The target is a lipocalin family protein from Ornithobacterium rhinotracheale.

Target sequence: MKFSFKPIFSLALGLVFLHSCGENEDPHNIDRGALYGNWKVISALKNNDSLSLGACTPTMSFNKKKFYKFTYWDENDSLCIKPQEISGKFKLRENKLLTQKNDSADWVENPVAYITKQNMDIHLIQNDSLDQPQNFHLKLEKLN

Starting minibinder: SNSSGGPSSMGPIMLAFQAADGLRAMQRLRARTDNEEVRRIIDEAAREILSTSDPARKYEAYLRAAERIRRVLQ

Folding the sequences together gives this model.
Amino acid sequence: MKFSFKPIFSLALGLVFLHSCGENEDPHNIDRGALYGNWKVISALKNNDSLSLGACTPTMSFNKKKFYKFTYWDENDSLCIKPQEISGKFKLRENKLLTQKNDSADWVENPVAYITKQNMDIHLIQNDSLDQPQNFHLKLEKLN
Amino acid sequence: SNSSGGPSSMGPIMLAFQAADGLRAMQRLRARTDNEEVRRIIDEAAREILSTSDPARKYEAYLRAAERIRRVLQ
Repeated sequence: MKFSFKPIFSLALGLVFLHSCGENEDPHNIDRGALYGNWKVISALKNNDSLSLGACTPTMSFNKKKFYKFTYWDENDSLCIKPQEISGKFKLRENKLLTQKNDSADWVENPVAYITKQNMDIHLIQNDSLDQPQNFHLKLEKLN
Repeated sequence: SNSSGGPSSMGPIMLAFQAADGLRAMQRLRARTDNEEVRRIIDEAAREILSTSDPARKYEAYLRAAERIRRVLQ
């Protein structure tokens, strides 16, 4: 009997690791069609510090008319009391989510590490009151 | 300040996250403290935050409350 050692399993693991390690910079890890639909936020960091998500999971949606909608909740005693919405326009260029409040506002580039059918990793850019850019890191999971 | 250089509609999302995180932190403090002025400050901030849909106003209310609490506890 000849040995048939399975570098195939190691190769498949290597592809998974390579995919994970390099995807932040690689536009080939952007499934453009997967963006459309509804997503829940599963992780939010500000400058590497976790922000609590509370009991009421925020969501983000992207529609074919090129509008995004972020929905979050006012909470009291872990009850989801009143939905709040923030919306605007978007377009996806390579590995960047461009967002705009309205037609007269400038487009802001928000780096995207990956979009798959199940998960998305984005960095949102906002200026603080001193015009210093702040980086918020969101991980999102597709809703069914 | 006059900041026209790059606020996206995503900026309000992050203000909403920060305000909500701040309110939850204040409610945890309210549950642990016996300081009545701190409790009152938190109750006022919660009402202000929950009465507006503007994320910037929510976050500013949190920041004012945090500063007032800091002064009381110094």

All structures and binding changes here were predicted, not measured.

## Round 1: M14A and S53D

Binder M14, in helix 1, lay against target L124, Q126 and F136, while loop residue S53 grazed target Y72 and Q84. The pair of mutations was predicted to be beneficial, and it entered the working design.

A14 kept Q126 and F136. D53 formed a salt bridge with target K82 and a hydrogen bond to Q84, which may have outweighed the like charge of target D74 nearby. Neither mutation was tested alone.

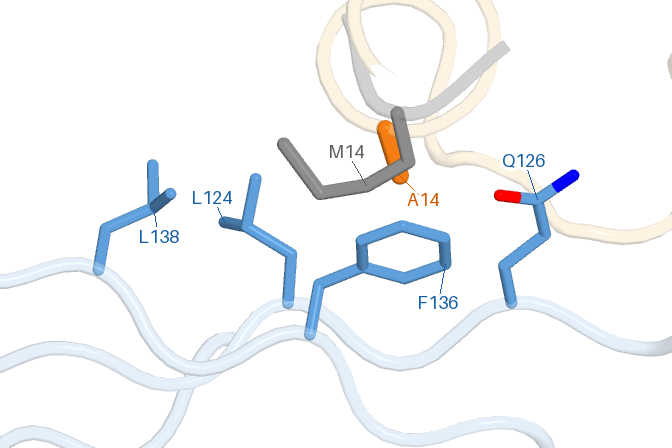
M14A near target L124, Q126 and F136, with the old side chain gray, the new one orange and target residues blue. Only one of the repeated predictions is pictured each time, with dashes for its possible hydrogen bonds; the description keeps to bonds found in a majority of the models.

## Round 2: D21Y

D21, in helix 1, touched target L51 and hydrogen-bonded to the backbone and side chain of target S52. With D21Y in place, predicted binding fell sharply.

The tyrosine lay against target L53 and P58 instead, and the binder shifted, pulling its P12 and I13 off target I86. The ring probably could not fit where the small carboxylate had bonded.

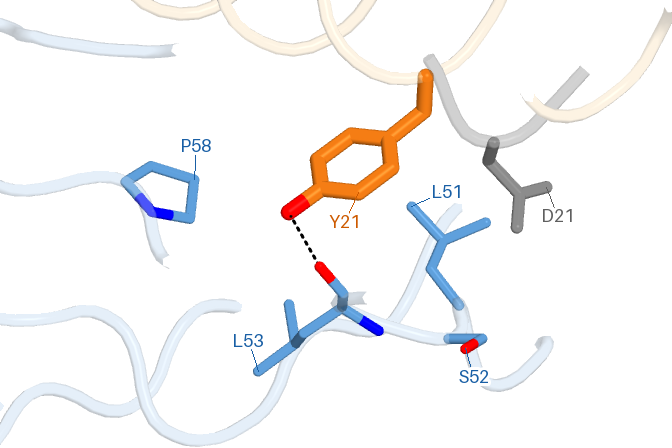
D21Y with target L51, S52, L53 and P58.

## Round 3: S8P and K58D

Loop residue S8 brushed target N127, and K58, in helix 3, formed a salt bridge with target D74. This variant was modelled to bind far more weakly than the working design.

No reliable pose emerged. Putting an acid opposite D74 plausibly turned attraction into repulsion, though the proline may have contributed.

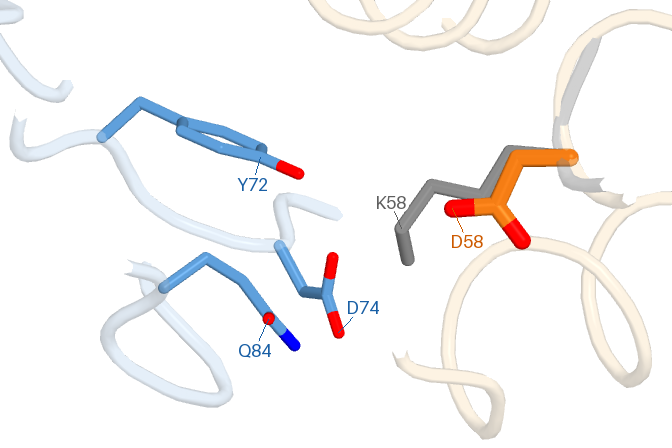
K58D laid onto the earlier pose, with target Y72, D74 and Q84.

## Round 4: F17G

F17, in helix 1, sat among target V41, A44, L53, P58, F70 and L138. Given F17G, the binder was expected to bind much worse.

It could not be placed with confidence. Glycine likely left this hydrophobic pocket empty and loosened the helix too.

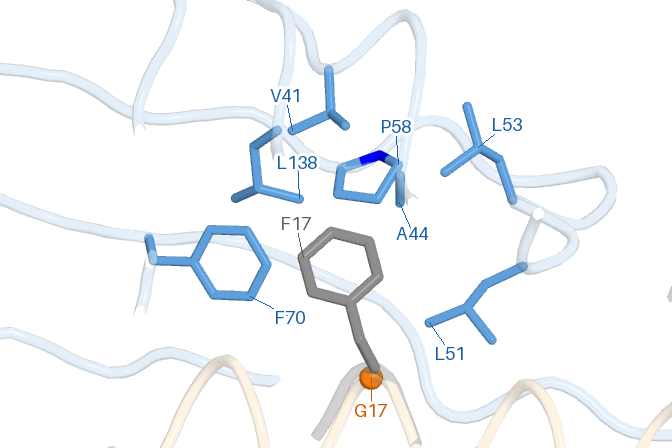
F17G laid onto the earlier pose, with target V41, A44, L53, P58, F70 and L138.

## Round 5: S4D and D53T

S4, in the N-terminal loop, skimmed target S129 and D131, while D53 bonded to target K82 and Q84. The combination was predicted to be strongly detrimental.

D4 found no stable partner, and T53 lost the salt bridge and hydrogen bond, only grazing Q84. That loss seems the likelier cause, although the mutations were not separated.

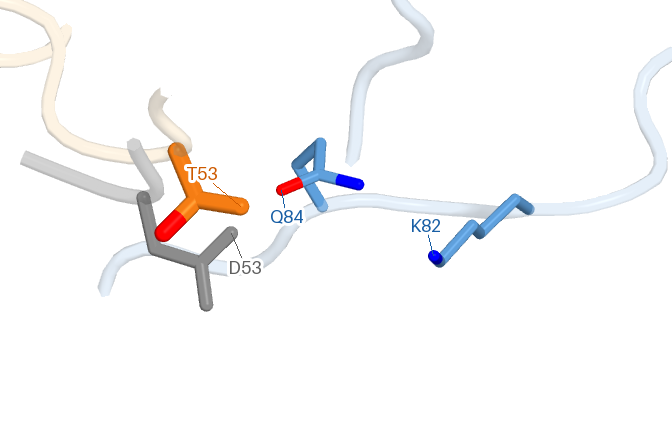
D53T with target K82 and Q84.

## Round 6: L15E and D21Q

In helix 1, L15 rested on target Q126, and D21 engaged target L51 and S52. With both mutations in place, computed binding dropped steeply.

There was no trustworthy pose to inspect. Glutamine may have been too long to reproduce the bonds to S52, but the new charge at position 15 could share the blame.

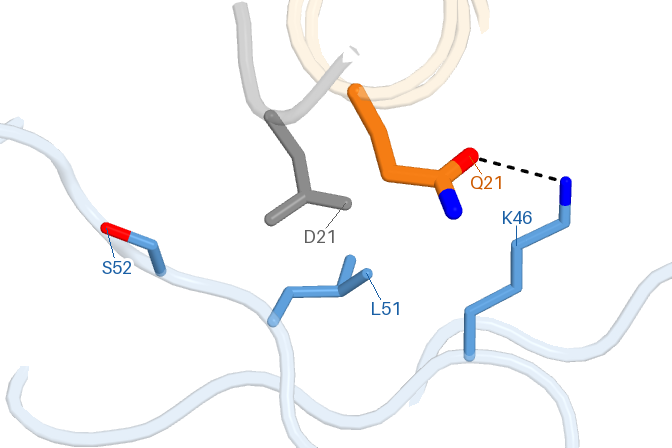
D21Q with target K46, L51 and S52.

## Round 7: S4L

Binder S4 made only glancing contact with target S129 and D131. The S4L variant was predicted to bind about as strongly as the working design and was not kept.

Leucine made no lasting contact, so its extra hydrophobic surface apparently went unused.

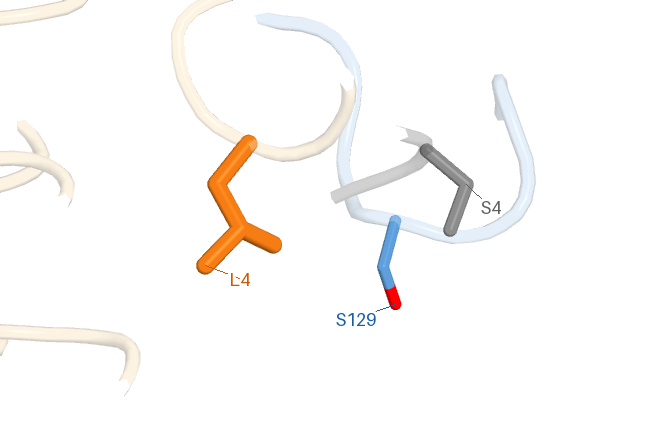
S4L near target S129, with the old binder laid onto the new pose.

## Round 8: R24M

R24, in helix 1, lay against target S52 and G54, hydrogen-bonded to S52 and formed a salt bridge with target E75. Given R24M, the binder was expected to bind worse.

Methionine preserved the packing but lost the polar bonds, and binder D53 stopped resting on target Q84. Arginine's charged tip therefore seems to have added something that length alone could not.

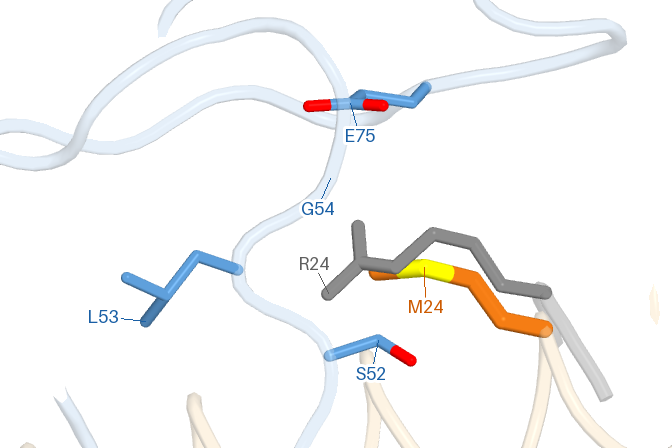
R24M with target S52, G54 and E75.

## Round 9: F17L

Binder F17 occupied the pocket lined by target V41, A44, L53, P58, F70 and L138. F17L was predicted to be beneficial and joined the working design.

Leucine retained only F70, and binder D21 lost its hydrogen bond to the side chain of target S52, so the contacts do not explain the gain. Perhaps leucine fitted with less strain while supplying the hydrophobic bulk and helix support that glycine lacked.

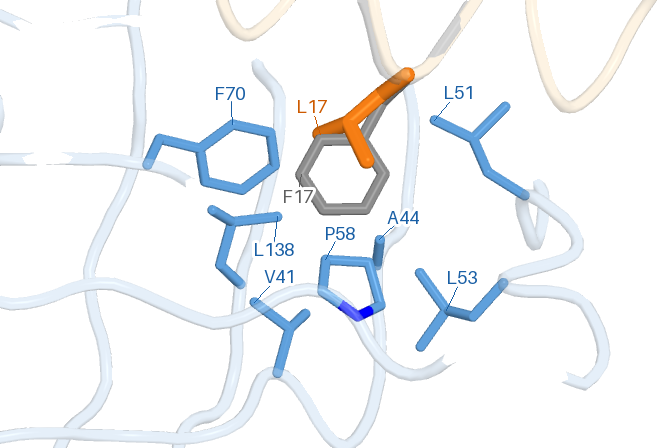
F17L with target V41, A44, L53, P58, F70 and L138.

## Round 10: A14R and L50M

A14 touched target F136, and L50, in helix 2, leaned on target D74. With these mutations in place, predicted binding fell a long way.

R14 reached target L124, Q126 and F136, while M50 hardly met D74. The binder shifted, breaking the bonds from its D53 to target K82 and Q84, and from its R24 to the side chain of target S52. A bulky charge on a largely hydrophobic patch may have forced the move, but L50M cannot be excluded.

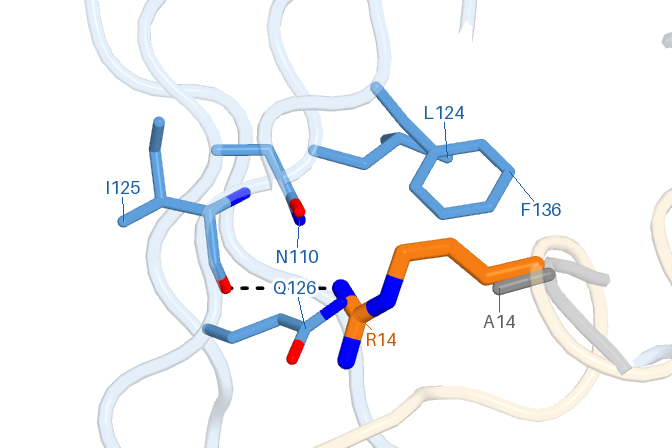
A14R with target L124, Q126 and F136.

## Round 11: P7S

P7, in the N-terminal loop, had no consistent contact with the target. Given P7S, the binder was expected to bind much as before, so proline stayed.

Serine found no partner either, suggesting that this position contributed little.

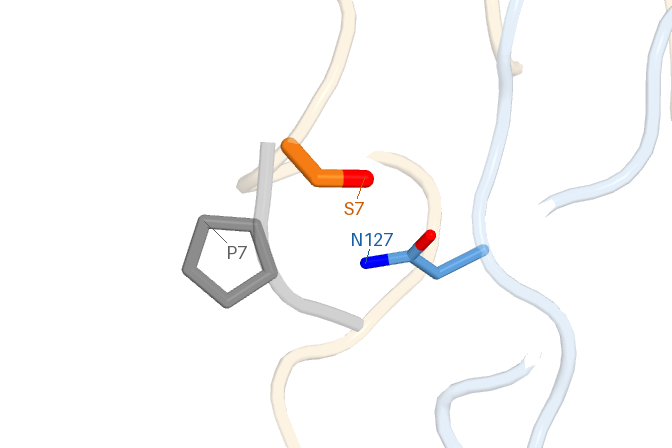
P7S near target N127, with the old binder laid onto the new pose.

## Round 12: D21M

Binder D21 still touched target L51 and hydrogen-bonded to the backbone of target S52. D21M was predicted to be highly detrimental.

Methionine kept L51 but lost the hydrogen bond, and binder R24 lost its packing and side-chain hydrogen bond with S52. Together with the tyrosine and glutamine variants, this suggests that the target loop favored a short hydrogen-bond acceptor.

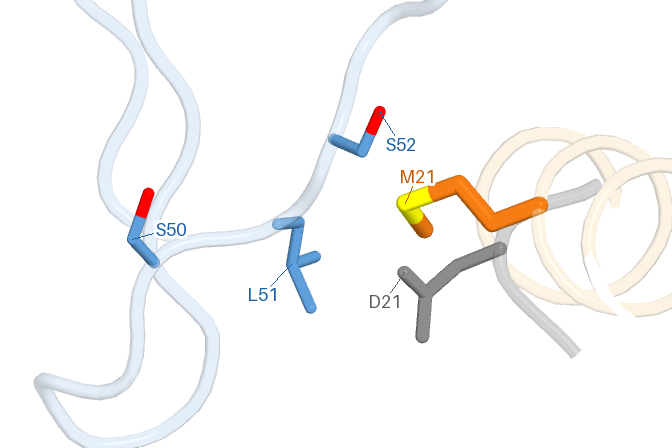
D21M with target S50, L51 and S52.

## Round 13: S1T

S1, the binder's first residue, had no settled contact with the target. The S1T variant was modelled to bind about as well as the working design, which remained unchanged.

Threonine was equally unengaged, as might be expected at a loose chain end.

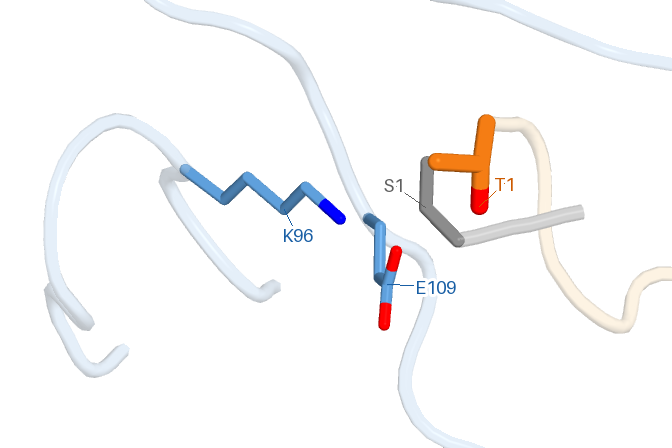
S1T near target K96 and E109, with the old binder laid onto the new pose.

## Round 14: L50H

Binder L50 sat against target D74. Given L50H, the binder was expected to bind better, and the mutation was carried forward.

Histidine kept that contact, and binder K58 gained one with target Q84. A polar ring probably suited the acidic neighbor better than leucine did, although no hydrogen bond or salt bridge appeared between them.

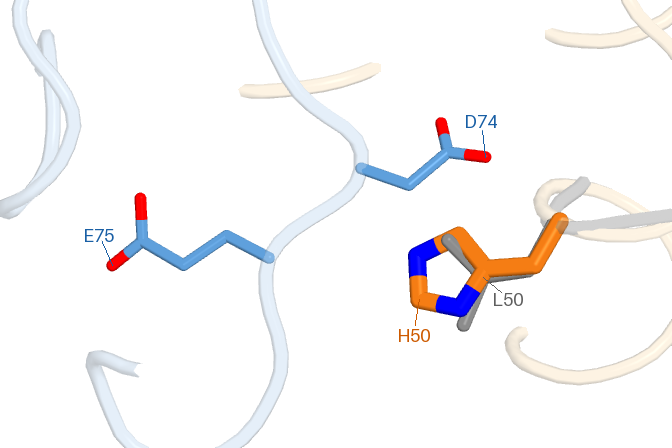
L50H with target D74 and E75.

## Round 15: S8E

By now, binder S8 had no persistent target contact. S8E was predicted to be neutral and was not adopted.

Glutamate reached target Q126, but a touch from a presumably flexible loop seems to have been worth little.

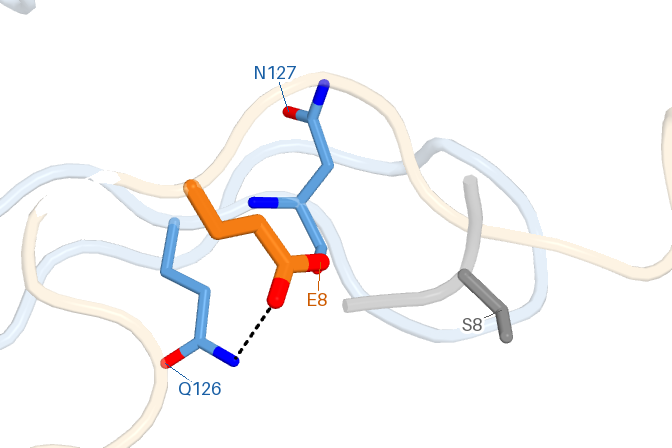
S8E near target Q126 and N127, with the old binder laid onto the new pose.

## Round 16: I13R

I13, in helix 1, nestled among target F70, I86 and L124. With I13R in place, predicted binding fell drastically.

No dependable pose was found. Burying a long, charged side chain among these hydrophobic residues was probably too costly.

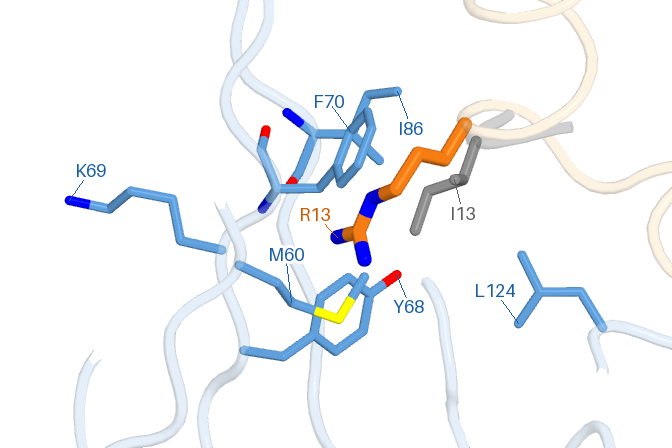
I13R laid onto the earlier pose, with target F70, I86 and L124.

## The final design

The best design came from round 14 and carried M14A, F17L, L50H and S53D. It was predicted to bind far better than the starting minibinder, with a confidently modelled interface.

Final sequence: SNSSGGPSSMGPIALALQAADGLRAMQRLRARTDNEEVRRIIDEAAREIHSTDDPARKYEAYLRAAERIRRVLQ

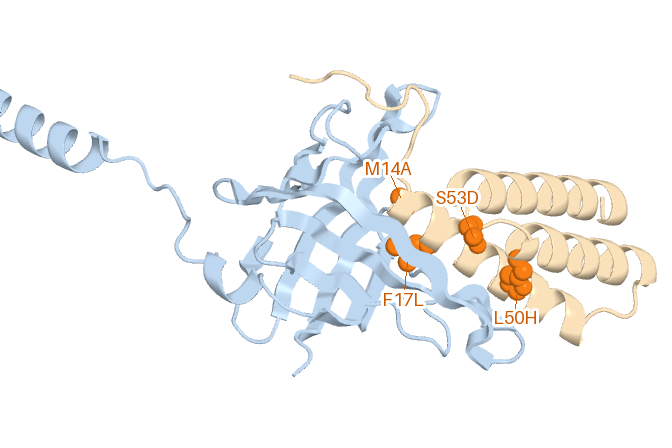
The final complex, with the target pale blue, the binder pale orange and side chains that differ from the start as orange spheres.

## What this target wants

The predictions favor a binder whose helix 1 presents moderately sized hydrophobic side chains: isoleucine at 13 against target F70, I86 and L124, and leucine at 17 against F70. Alanine at 14 fits beside target F136, though its own contribution was never isolated. Further along the helix, the preference turns polar, with D21 and R24 bonding to target S52 and R24 also pairing with target E75.

Outside that helix, the predictions favor H50 and K58 beside target D74, and D53 facing target K82 and Q84. The evidence for positions 53 and 58 comes from paired mutations.

They argue against arginine at 13, glycine at 17, longer or bulkier residues at 21, and losing the charged tip at 24. Arginine at 14, threonine at 53 and an acid at 58 are also suspect. Single mutations at binder positions 1, 4, 7 and 8 made little predicted difference.